Editing a minibinder against acyl carrier protein

The target was acyl carrier protein, a small acidic protein that carries growing acyl chains during fatty acid synthesis.

Target sequence: MSDDEILERIKKVITNQLGIEPDDIKLESTFFEDLDADSLDIVELILTFEEAFKIDISDEAAAEMTSVQDVFNFVKKIIEEKG

The site was largely helical. It ran from Ser39 to Glu51, included the hydrophobic Leu40, Ile42, Val43 and Leu47, and took in Phe32, Asp59, Ala62 and Ala63 nearby. Neighbouring loops added Ile57 and the acidic Asp36, Asp38 and Asp56.

The starting binder had 94 residues and met the site with its second, third and fourth helices.

Starting sequence: SAREAYIARIEDVIDAIQDFLDSDPDDEEEAQEQVLFVLLKAAFLLRRRPDGGAEFRRIVRSSRYLPSRAERHRAVLERLLDLLERLLEELRAQ

In silico complex, binder last:
Amino acid sequence: MSDDEILERIKKVITNQLGIEPDDIKLESTFFEDLDADSLDIVELILTFEEAFKIDISDEAAAEMTSVQDVFNFVKKIIEEKG
Amino acid sequence: SAREAYIARIEDVIDAIQDFLDSDPDDEEEAQEQVLFVLLKAAFLLRRRPDGGAEFRRIVRSSRYLPSRAERHRAVLERLLDLLERLLEELRAQ
């Protein structure tokens, strides 16, 4: 799975959950401040990312995911480990 | 034991929910951080059970009709508290 495919899937999840256009979502976008996600949105996003990529995200790792970049880095790391 | 550790984690989350409900912080950013922390802990604990993940999602989604973040936070946490207390009762009876 390429970097572009990972990012496109992350953006699709965010668009579907928050209604934000894909072109308005950047790697550096923060969920709370830039994407206006509240805590319920964020937890649902995390659960949806787990399902979309078939990965487990610990509560500790999820608590440190404040931006799209954080999710991308985590997914890429897990996919490379499965390899 | 792993069972005792699991029970202790649920008790900690129940305490954290109760502390939030009792304190009702005025600062919205502080409230959001506390709610997120509790929600993540609860989700992680509940998905270890066959129906837990689905029940967690139902609770979170059930609050969407409420008009304010504060009302949604409180409703979700009260329902999670009830669910986790029932889970504890079940585990302790085994």
């Amino acid at each position: 799975m390429s970097d572009d495919e990972i990012l496109e899937r992350i953006k699709k999840v965010i668009t579907n959950q928050l209604g934000i256009e894909p072109d308005d979502i950047k790697l550096e976008s923060t969920f709370f401040e830039d994407l206006d996600a509240d805590s319920l949105d964020i937890v649902e996003l995390i659960l949806t990312f787990e399902e979309a990529f078939k990965i487990d995200i610990s509560d500790e790792a999820a608590a440190e995911m404040t931006s799209v970049q954080d999710v991308f880095n985590f997914v890429k790391k897990i996919i490379e480990e499965k390899g | 034991s792993a069972r005792e550790a699991y029970i202790a984690r649920i008790e900690d989350v129940i305490d954290a929910i109760q502390d939030f409900l009792d304190s009702d912080p005025d600062d919205e950013e502080e409230a959001q951080e506390q709610v997120l922390f509790v929600l993540l802990k609860a989700a992680f604990l509940l998905r270890r059970r066959p129906d837990g993940g689905a029940e967690f999602r139902r609770i979170v989604r059930s609050s969407r009709y409420l008009p304010s973040r504060a009302e949604r936070h409180r409703a979700v946490l009260e329902r999670l508290l009830d669910l986790l207390e029932r889970l504890l009762e079940e585990l302790r009876a085994q």

All structures and effects on binding described here came from a prediction model, and none was measured. Each mutant was built on the working design, the best so far, and compared with it.

Mutant 1. Three edits were made in binder helix 2: Val35 to Gly, Leu36 to Asn and Leu40 to Phe. Val35 had touched target Ser39, Leu36 target Ser39 and Ile42, and Leu40 target Ala62 and Ala63. The set was predicted to weaken binding greatly. The model could not place the binder reliably, so no new contacts could be read. Lost hydrophobic surface or crowding by the ring might have been responsible.

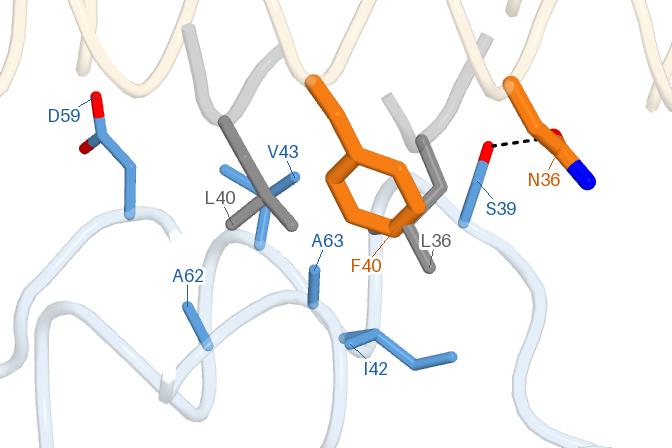
Binder Leu40 to Phe and Leu36 to Asn near target Ser39, Ile42, Ala62 and Ala63, with old side chains gray, new ones orange and target residues blue. Each close-up shows one of several predicted models, with close polar atoms joined by dashes; only those that persist from model to model count as bonds in the text.

Mutant 2. Binder Ala43, in helix 2 and just within reach of target Leu47, was changed to Met. Predicted affinity was about the same, and the edit was not kept. Methionine rested against target Leu47, and binder Leu36 gained contact with target Phe32. There appeared to be room for a longer side chain, but little reward for filling it.

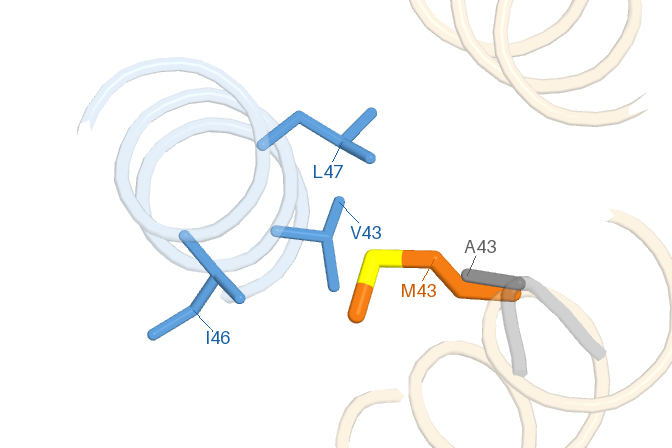
Binder Ala43 to Met, with target Val43, Ile46 and Leu47.

Mutant 3. The binder edits were Gln32 to Met, Leu39 to Phe and, in helix 4, Arg69 to Ile. Gln32 had lain against target Phe32, Asp38 and Ser39 and hydrogen-bonded to the Ala37 backbone. Leu39 had covered target Ser39, Leu40 and Val43, and Arg69 had formed a salt bridge with target Asp36. Together they were predicted to be very damaging. Phe39 kept the leucine's partners, but Met32 lost the bond to Ala37 and Ile69 lost the salt bridge. Removing polar partners from this acidic loop was a plausible cause.

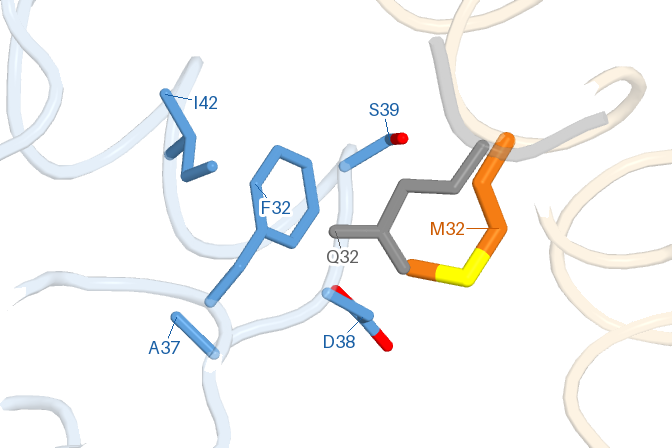
Binder Gln32 to Met, with target Phe32, Ala37, Asp38 and Ser39.

Mutant 4. The only edit was binder Leu36 to Asp, replacing the side chain that sat against target Ser39 and Ile42. Predicted affinity was far lower. Aspartate hydrogen-bonded to Ser39 but left Ile42, and binder Val35 also lost its contact with Ser39. The new bond probably could not repay the loss of hydrophobic contact and the cost of bringing a negative charge against an acidic protein.

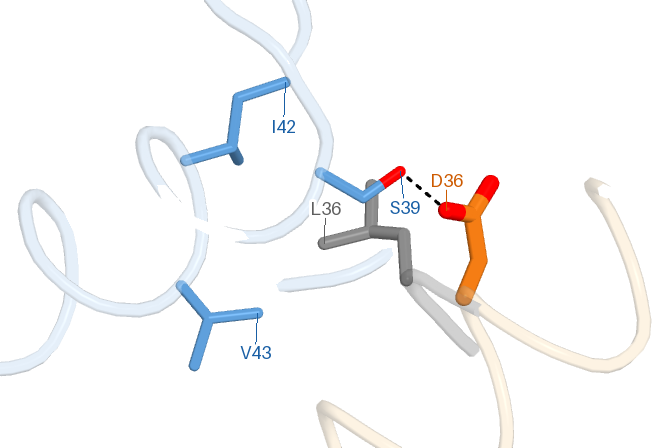
Binder Leu36 to Asp, with target Ser39, Ile42 and Val43.

Mutant 5. Binder Leu39, which lay over target Ser39, Leu40 and Val43, was changed to Trp. This was predicted to weaken binding sharply. Tryptophan touched the same residues, but binder Gln32 lost its backbone hydrogen bond to target Ser39, Val35 lost contact with that serine, and Lys41 lost a salt bridge to target Glu60. The large indole may have pushed helix 2 out of position.

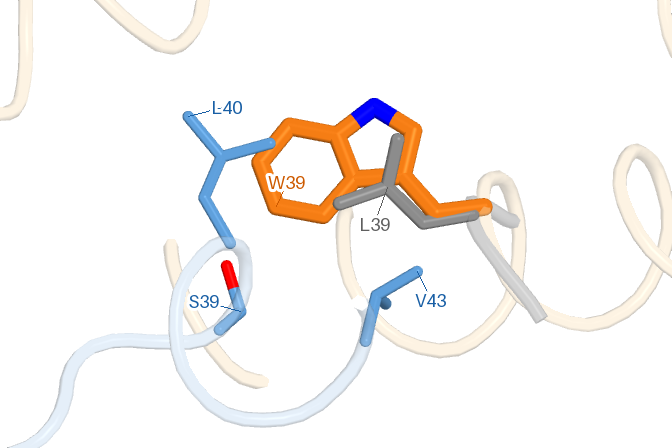
Binder Leu39 to Trp, with target Ser39, Leu40 and Val43.

Mutant 6. Binder Leu36 to Ala was paired with Arg61 to Val in helix 3. The leucine had contacted target Ser39 and Ile42, and the arginine had made a salt bridge with target Glu44. The pair was predicted to be very harmful. Ala36 reached only Ser39, and Val61 had no lasting contact with the target. Either the uncovered Ile42 or the missing polar partner for Glu44 could have contributed.

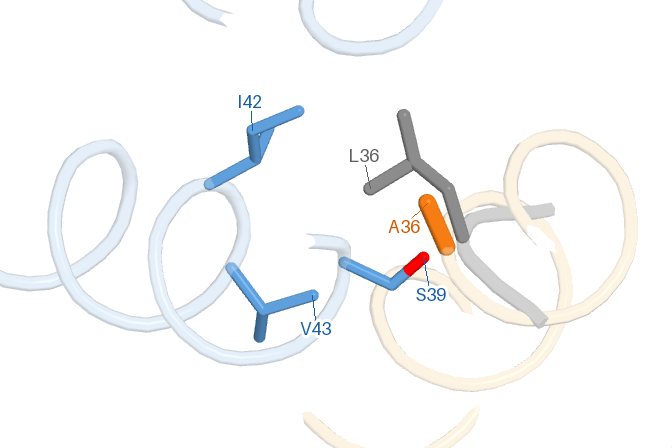
Binder Leu36 to Ala, with target Ser39, Ile42 and Val43.

Mutant 7. The binder edits were Leu40 to Ile, at the contact with target Ala62 and Ala63, and Arg61 to Gln, at the salt bridge with target Glu44. They were predicted to strengthen binding, and both entered the working design. Ile40 kept the alanines and added target Asp59, while Gln61 hydrogen-bonded to Glu44. Binder Val60 also gained contact with Glu44. The branched isoleucine may have fitted this patch better, though neither edit was tested alone.

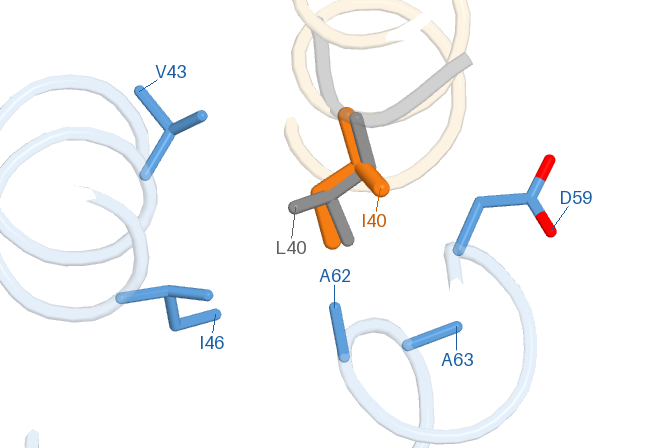
Binder Leu40 to Ile, with target Asp59, Ala62 and Ala63.

Mutant 8. This combined binder Gln32 to His, Phe44 to Gly and, in helix 3, Val60 to Ile. Gln32 had touched target Phe32 and Asp38 and hydrogen-bonded to Ser39. Phe44 had covered target Ile57, Ser58, Asp59 and Ala62, and Val60 target Leu40 and Glu44. Predicted affinity was higher, and all three were carried forward. His32 lay against Phe32 and still bonded to Ser39, Ile60 kept the valine's partners, and Gly44 only grazed Asp59. Histidine may have suited a spot with both aromatic and polar neighbours, but the contacts did not explain how the design could afford to lose binder Phe44.

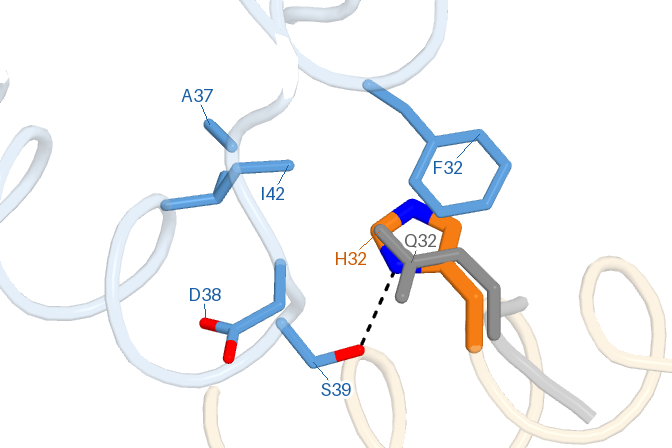
Binder Gln32 to His, with target Phe32, Asp38 and Ser39.

Mutant 9. Binder helix 2 received Leu36 to Val, Gly44 to Gln and Arg47 to Gln. Leu36 had met target Ser39 and Ile42, Gly44 had brushed target Asp59, and Arg47 had touched target Leu47 and formed a salt bridge with Glu50. The combination was predicted to be highly damaging. Val36 traded Ile42 for Val43, Gln44 hydrogen-bonded to the target Ile57 backbone, and Gln47 lost the salt bridge. Binder Leu39 also came away from target Ser39 and Leu40, suggesting that the helix sat less well.

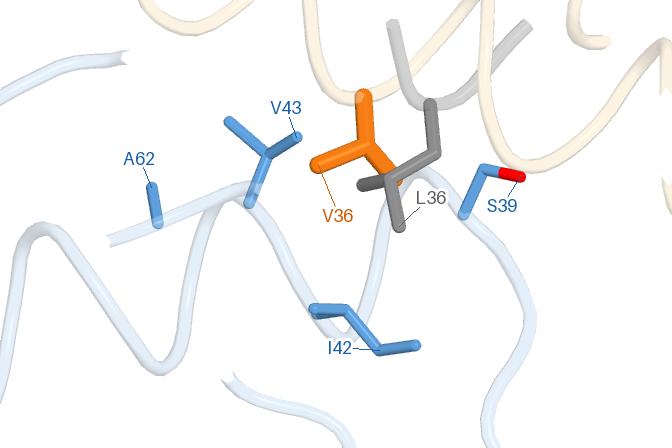
Binder Leu36 to Val, with target Ser39, Ile42 and Val43.

Mutant 10. The binder edits were His32 to Tyr, Val35 to Gly and Ile40 to Val. His32 had touched target Phe32 and bonded to Ser39, Val35 had rested on that serine, and Ile40 on target Asp59 and Ala62. Predicted affinity fell steeply. Tyr32 reached target Asp38 and Ile42 but made no hydrogen bonds to Ser39. Val40 kept its neighbours, while Gly35 and binder Leu36 largely withdrew from the serine. A looser grip around Ser39 was a likely cause, and glycine may also have destabilized the helix.

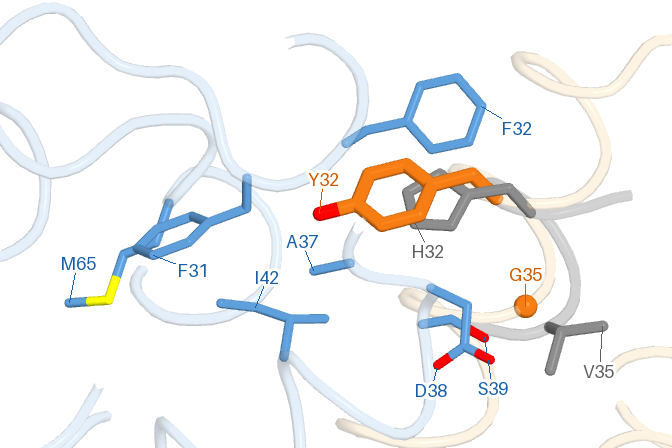
Binder His32 to Tyr and Val35 to Gly, with target Phe32, Asp38, Ser39 and Ile42.

Mutant 11. Binder Leu36 to Ser and Ile40 to Arg replaced side chains that had contacted target Ser39 and Ile42, and target Asp59 and Ala62, respectively. A large weakening of binding was predicted. Ser36 hydrogen-bonded to Ser39 but did not reach Ile42. Arg40 lay against target Ala62 and Ala63 without forming a salt bridge. Both edits seemed to put polar groups where the surface suited hydrocarbon.

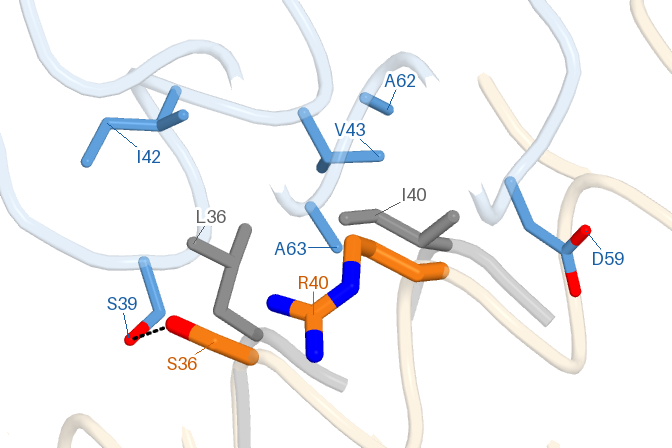
Binder Ile40 to Arg and Leu36 to Ser, with target Ser39, Ile42, Asp59, Ala62 and Ala63.

Mutant 12. Binder Leu39 to Phe was tried alone, at the contact with target Ser39, Leu40 and Val43. It was predicted to be tolerated, with no clear gain, and was not kept. Phenylalanine touched the same residues, so the position apparently accepted a ring smaller than tryptophan's. This hinted that the other edits had caused the loss in mutant 3, although the background had since changed.

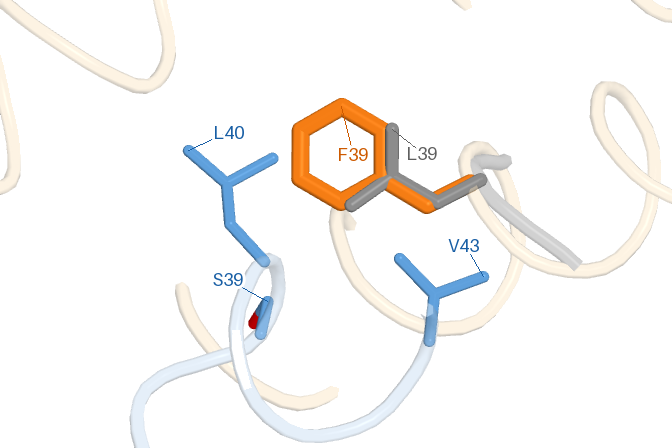
Binder Leu39 to Phe, with target Ser39, Leu40 and Val43.

Mutant 13. Binder Val35, which rested on target Ser39, was changed to Gln. Predicted affinity hardly moved, and valine stayed. Gln35 only brushed the serine, and binder His32 lost its hydrogen bonds to it, while Arg47 gained a salt bridge with target Asp59. These changes may have offset each other. The result also cautioned against blaming mutant 10 on the lost Ser39 bonds alone.

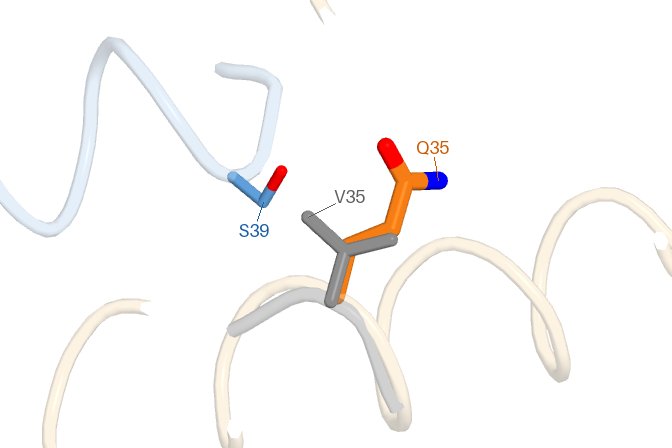
Binder Val35 to Gln, with target Ser39.

Mutant 14. In binder helix 4, His73 to Asn altered a residue in marginal contact with target Ser39 and Leu40. The edit was predicted to be advantageous and joined the working design. Asn73 only skimmed Leu40, while binder Arg47 exchanged its contact with target Leu47 for a hydrogen bond to the Ile57 backbone. The smaller side chain may have let the binder settle, but its own contacts gave no clear explanation.

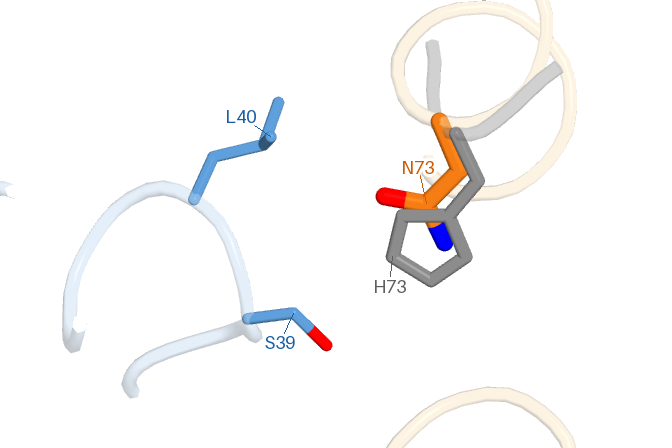
Binder His73 to Asn, with target Ser39 and Leu40.

Mutant 15. The binder edits were Ser1 to Gly and Glu29 to Ala. Ser1, at the chain's start, had no persistent target contact, and Glu29, in helix 2, lay near the like charge of target Glu33. The pair was predicted to be harmless but no better, and was set aside. Gly1 stayed clear of the target, and Ala29 lightly touched target Phe32. The repulsion had probably cost little at this edge of the site.

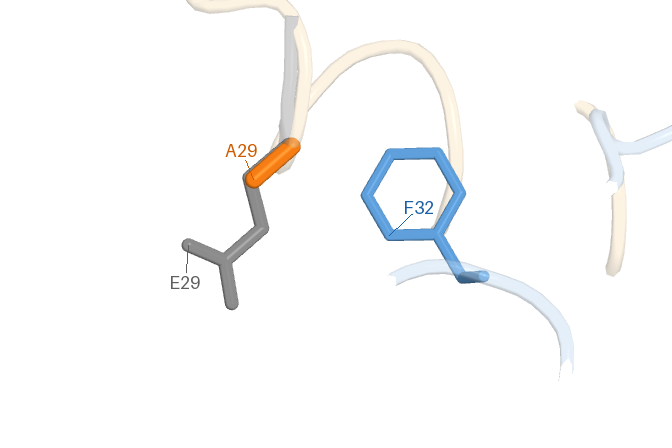
Binder Glu29 to Ala, with target Phe32.

Mutant 16. Binder helix 2 received Lys41 to Arg and Arg47 to Lys. Lys41 had formed a salt bridge with target Asp59, and Arg47 had engaged target Glu50 and the Ile57 backbone. The exchange was predicted to be helpful, and both edits were kept. Lys47 preserved the arginine's interactions and added a salt bridge to target Asp56, whereas Arg41 made only slight contact with Asp59. Lysine's fit between Glu50 and Asp56 was a plausible reason, though it was not isolated.

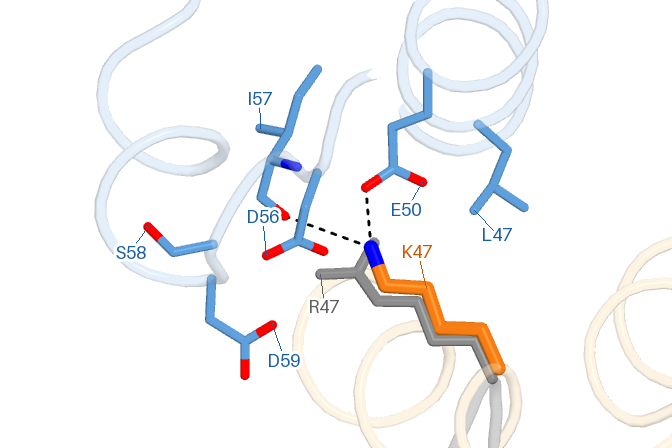
Binder Arg47 to Lys, with target Glu50, Asp56 and Ile57.

Mutant 17. This combined binder Arg9 to Tyr, Leu36 to Ile and Leu39 to Thr. Arg9, in helix 1, had made a salt bridge with target Asp59. Leu36 had touched target Ser39 and Ile42, and Leu39 target Ser39, Leu40 and Val43. Predicted affinity was much lower. Tyr9 made no stable contact, Ile36 left Ile42 for target Val43 and Ala63, and Thr39 lost Ser39. Binder Lys47 also lost target Asp56 and Ile57, so the new branched side chains may have shifted helix 2.

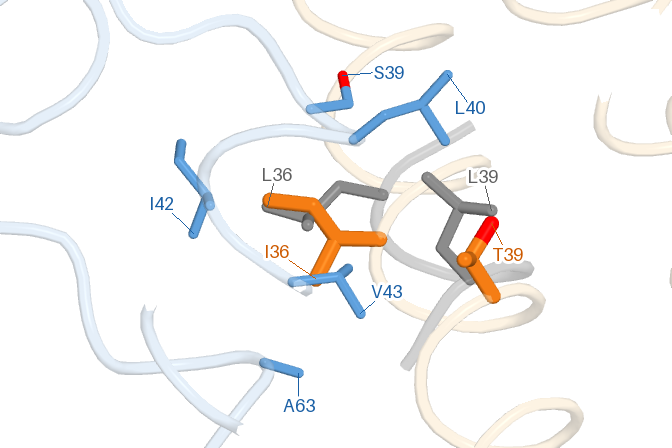
Binder Leu36 to Ile and Leu39 to Thr, with target Ser39, Leu40, Ile42, Val43 and Ala63.

Mutant 18. Binder Ala43 to Met was tried on the newer background, where the alanine grazed target Val43 and Leu47. Binding was predicted to be essentially unchanged, and alanine was retained. Met43 lay against target Ile46 and Leu47, while binder Ile60 lost contact with target Glu44. As in mutant 2, extra hydrophobic contact here seemed to add little.

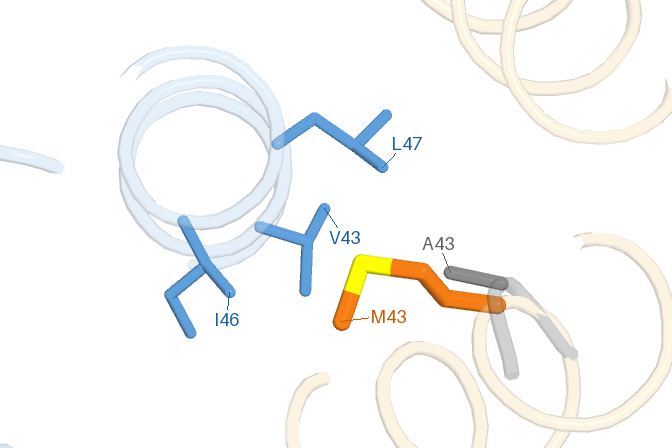
Binder Ala43 to Met, with target Val43, Ile46 and Leu47.

Mutant 19. Binder Glu28, in helix 2 and in faint contact with target Phe32, was changed to His. The edit was predicted to be neutral and was not adopted. His28 had no steady partner on the target, which suggested that the position was too peripheral to matter much.

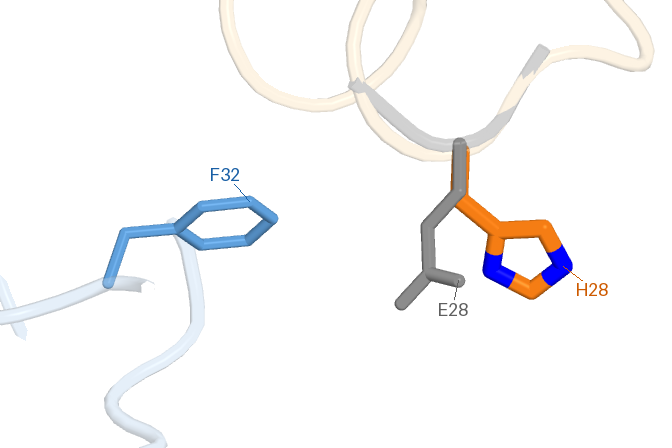
Binder Glu28 to His, with target Phe32.

The best design was mutant 16, which differed from the start by His32, Ile40, Arg41, Gly44, Lys47, Ile60, Gln61 and Asn73. Its predicted affinity was far higher than the starting design's, and its interface was modelled with confidence.

Final sequence: SAREAYIARIEDVIDAIQDFLDSDPDDEEEAHEQVLFVLIRAAGLLKRRPDGGAEFRRIIQSSRYLPSRAERNRAVLERLLDLLERLLEELRAQ

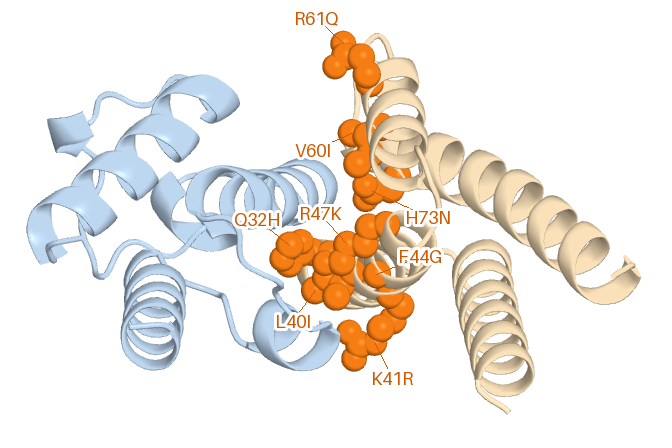
The final complex, with the target pale blue, the binder pale orange and the side chains that differ from the start as orange spheres.

The predictions favored a closely fitted hydrophobic centre on binder helix 2. Leucine at 36 covered target Ser39 and Ile42; every mutant that replaced it fared far worse, although only aspartate was tested alone. Position 39 took leucine or phenylalanine over target Leu40 and Val43, and isoleucine at 40 suited the patch by target Ala62. Binder Phe56, Ile60 and Val76 completed the cover of target Leu40, Val43 and Leu47, while binder His32 offered a ring to target Phe32 and hydrogen bonds to Ser39.

Around that centre, the favored design met the target's acids with positive side chains. Binder Lys47 paired with Glu50 and Asp56, Arg57 with Glu51, Arg64 with Asp41 and Glu44, Arg69 with Asp36, Arg72 with Asp38, and Arg9 with Asp59. At binder position 73, asparagine was preferred to histidine.

The predictions argued most directly against aspartate at binder position 36 and tryptophan at 39. With less certainty, because the edits came in groups, they also disfavored other replacements at 36, glycine at 35, arginine at 40, and removing the positive charge at 9, 47 or 69. Extra bulk at 43 and removal of the acids at 28 or 29 brought no predicted benefit.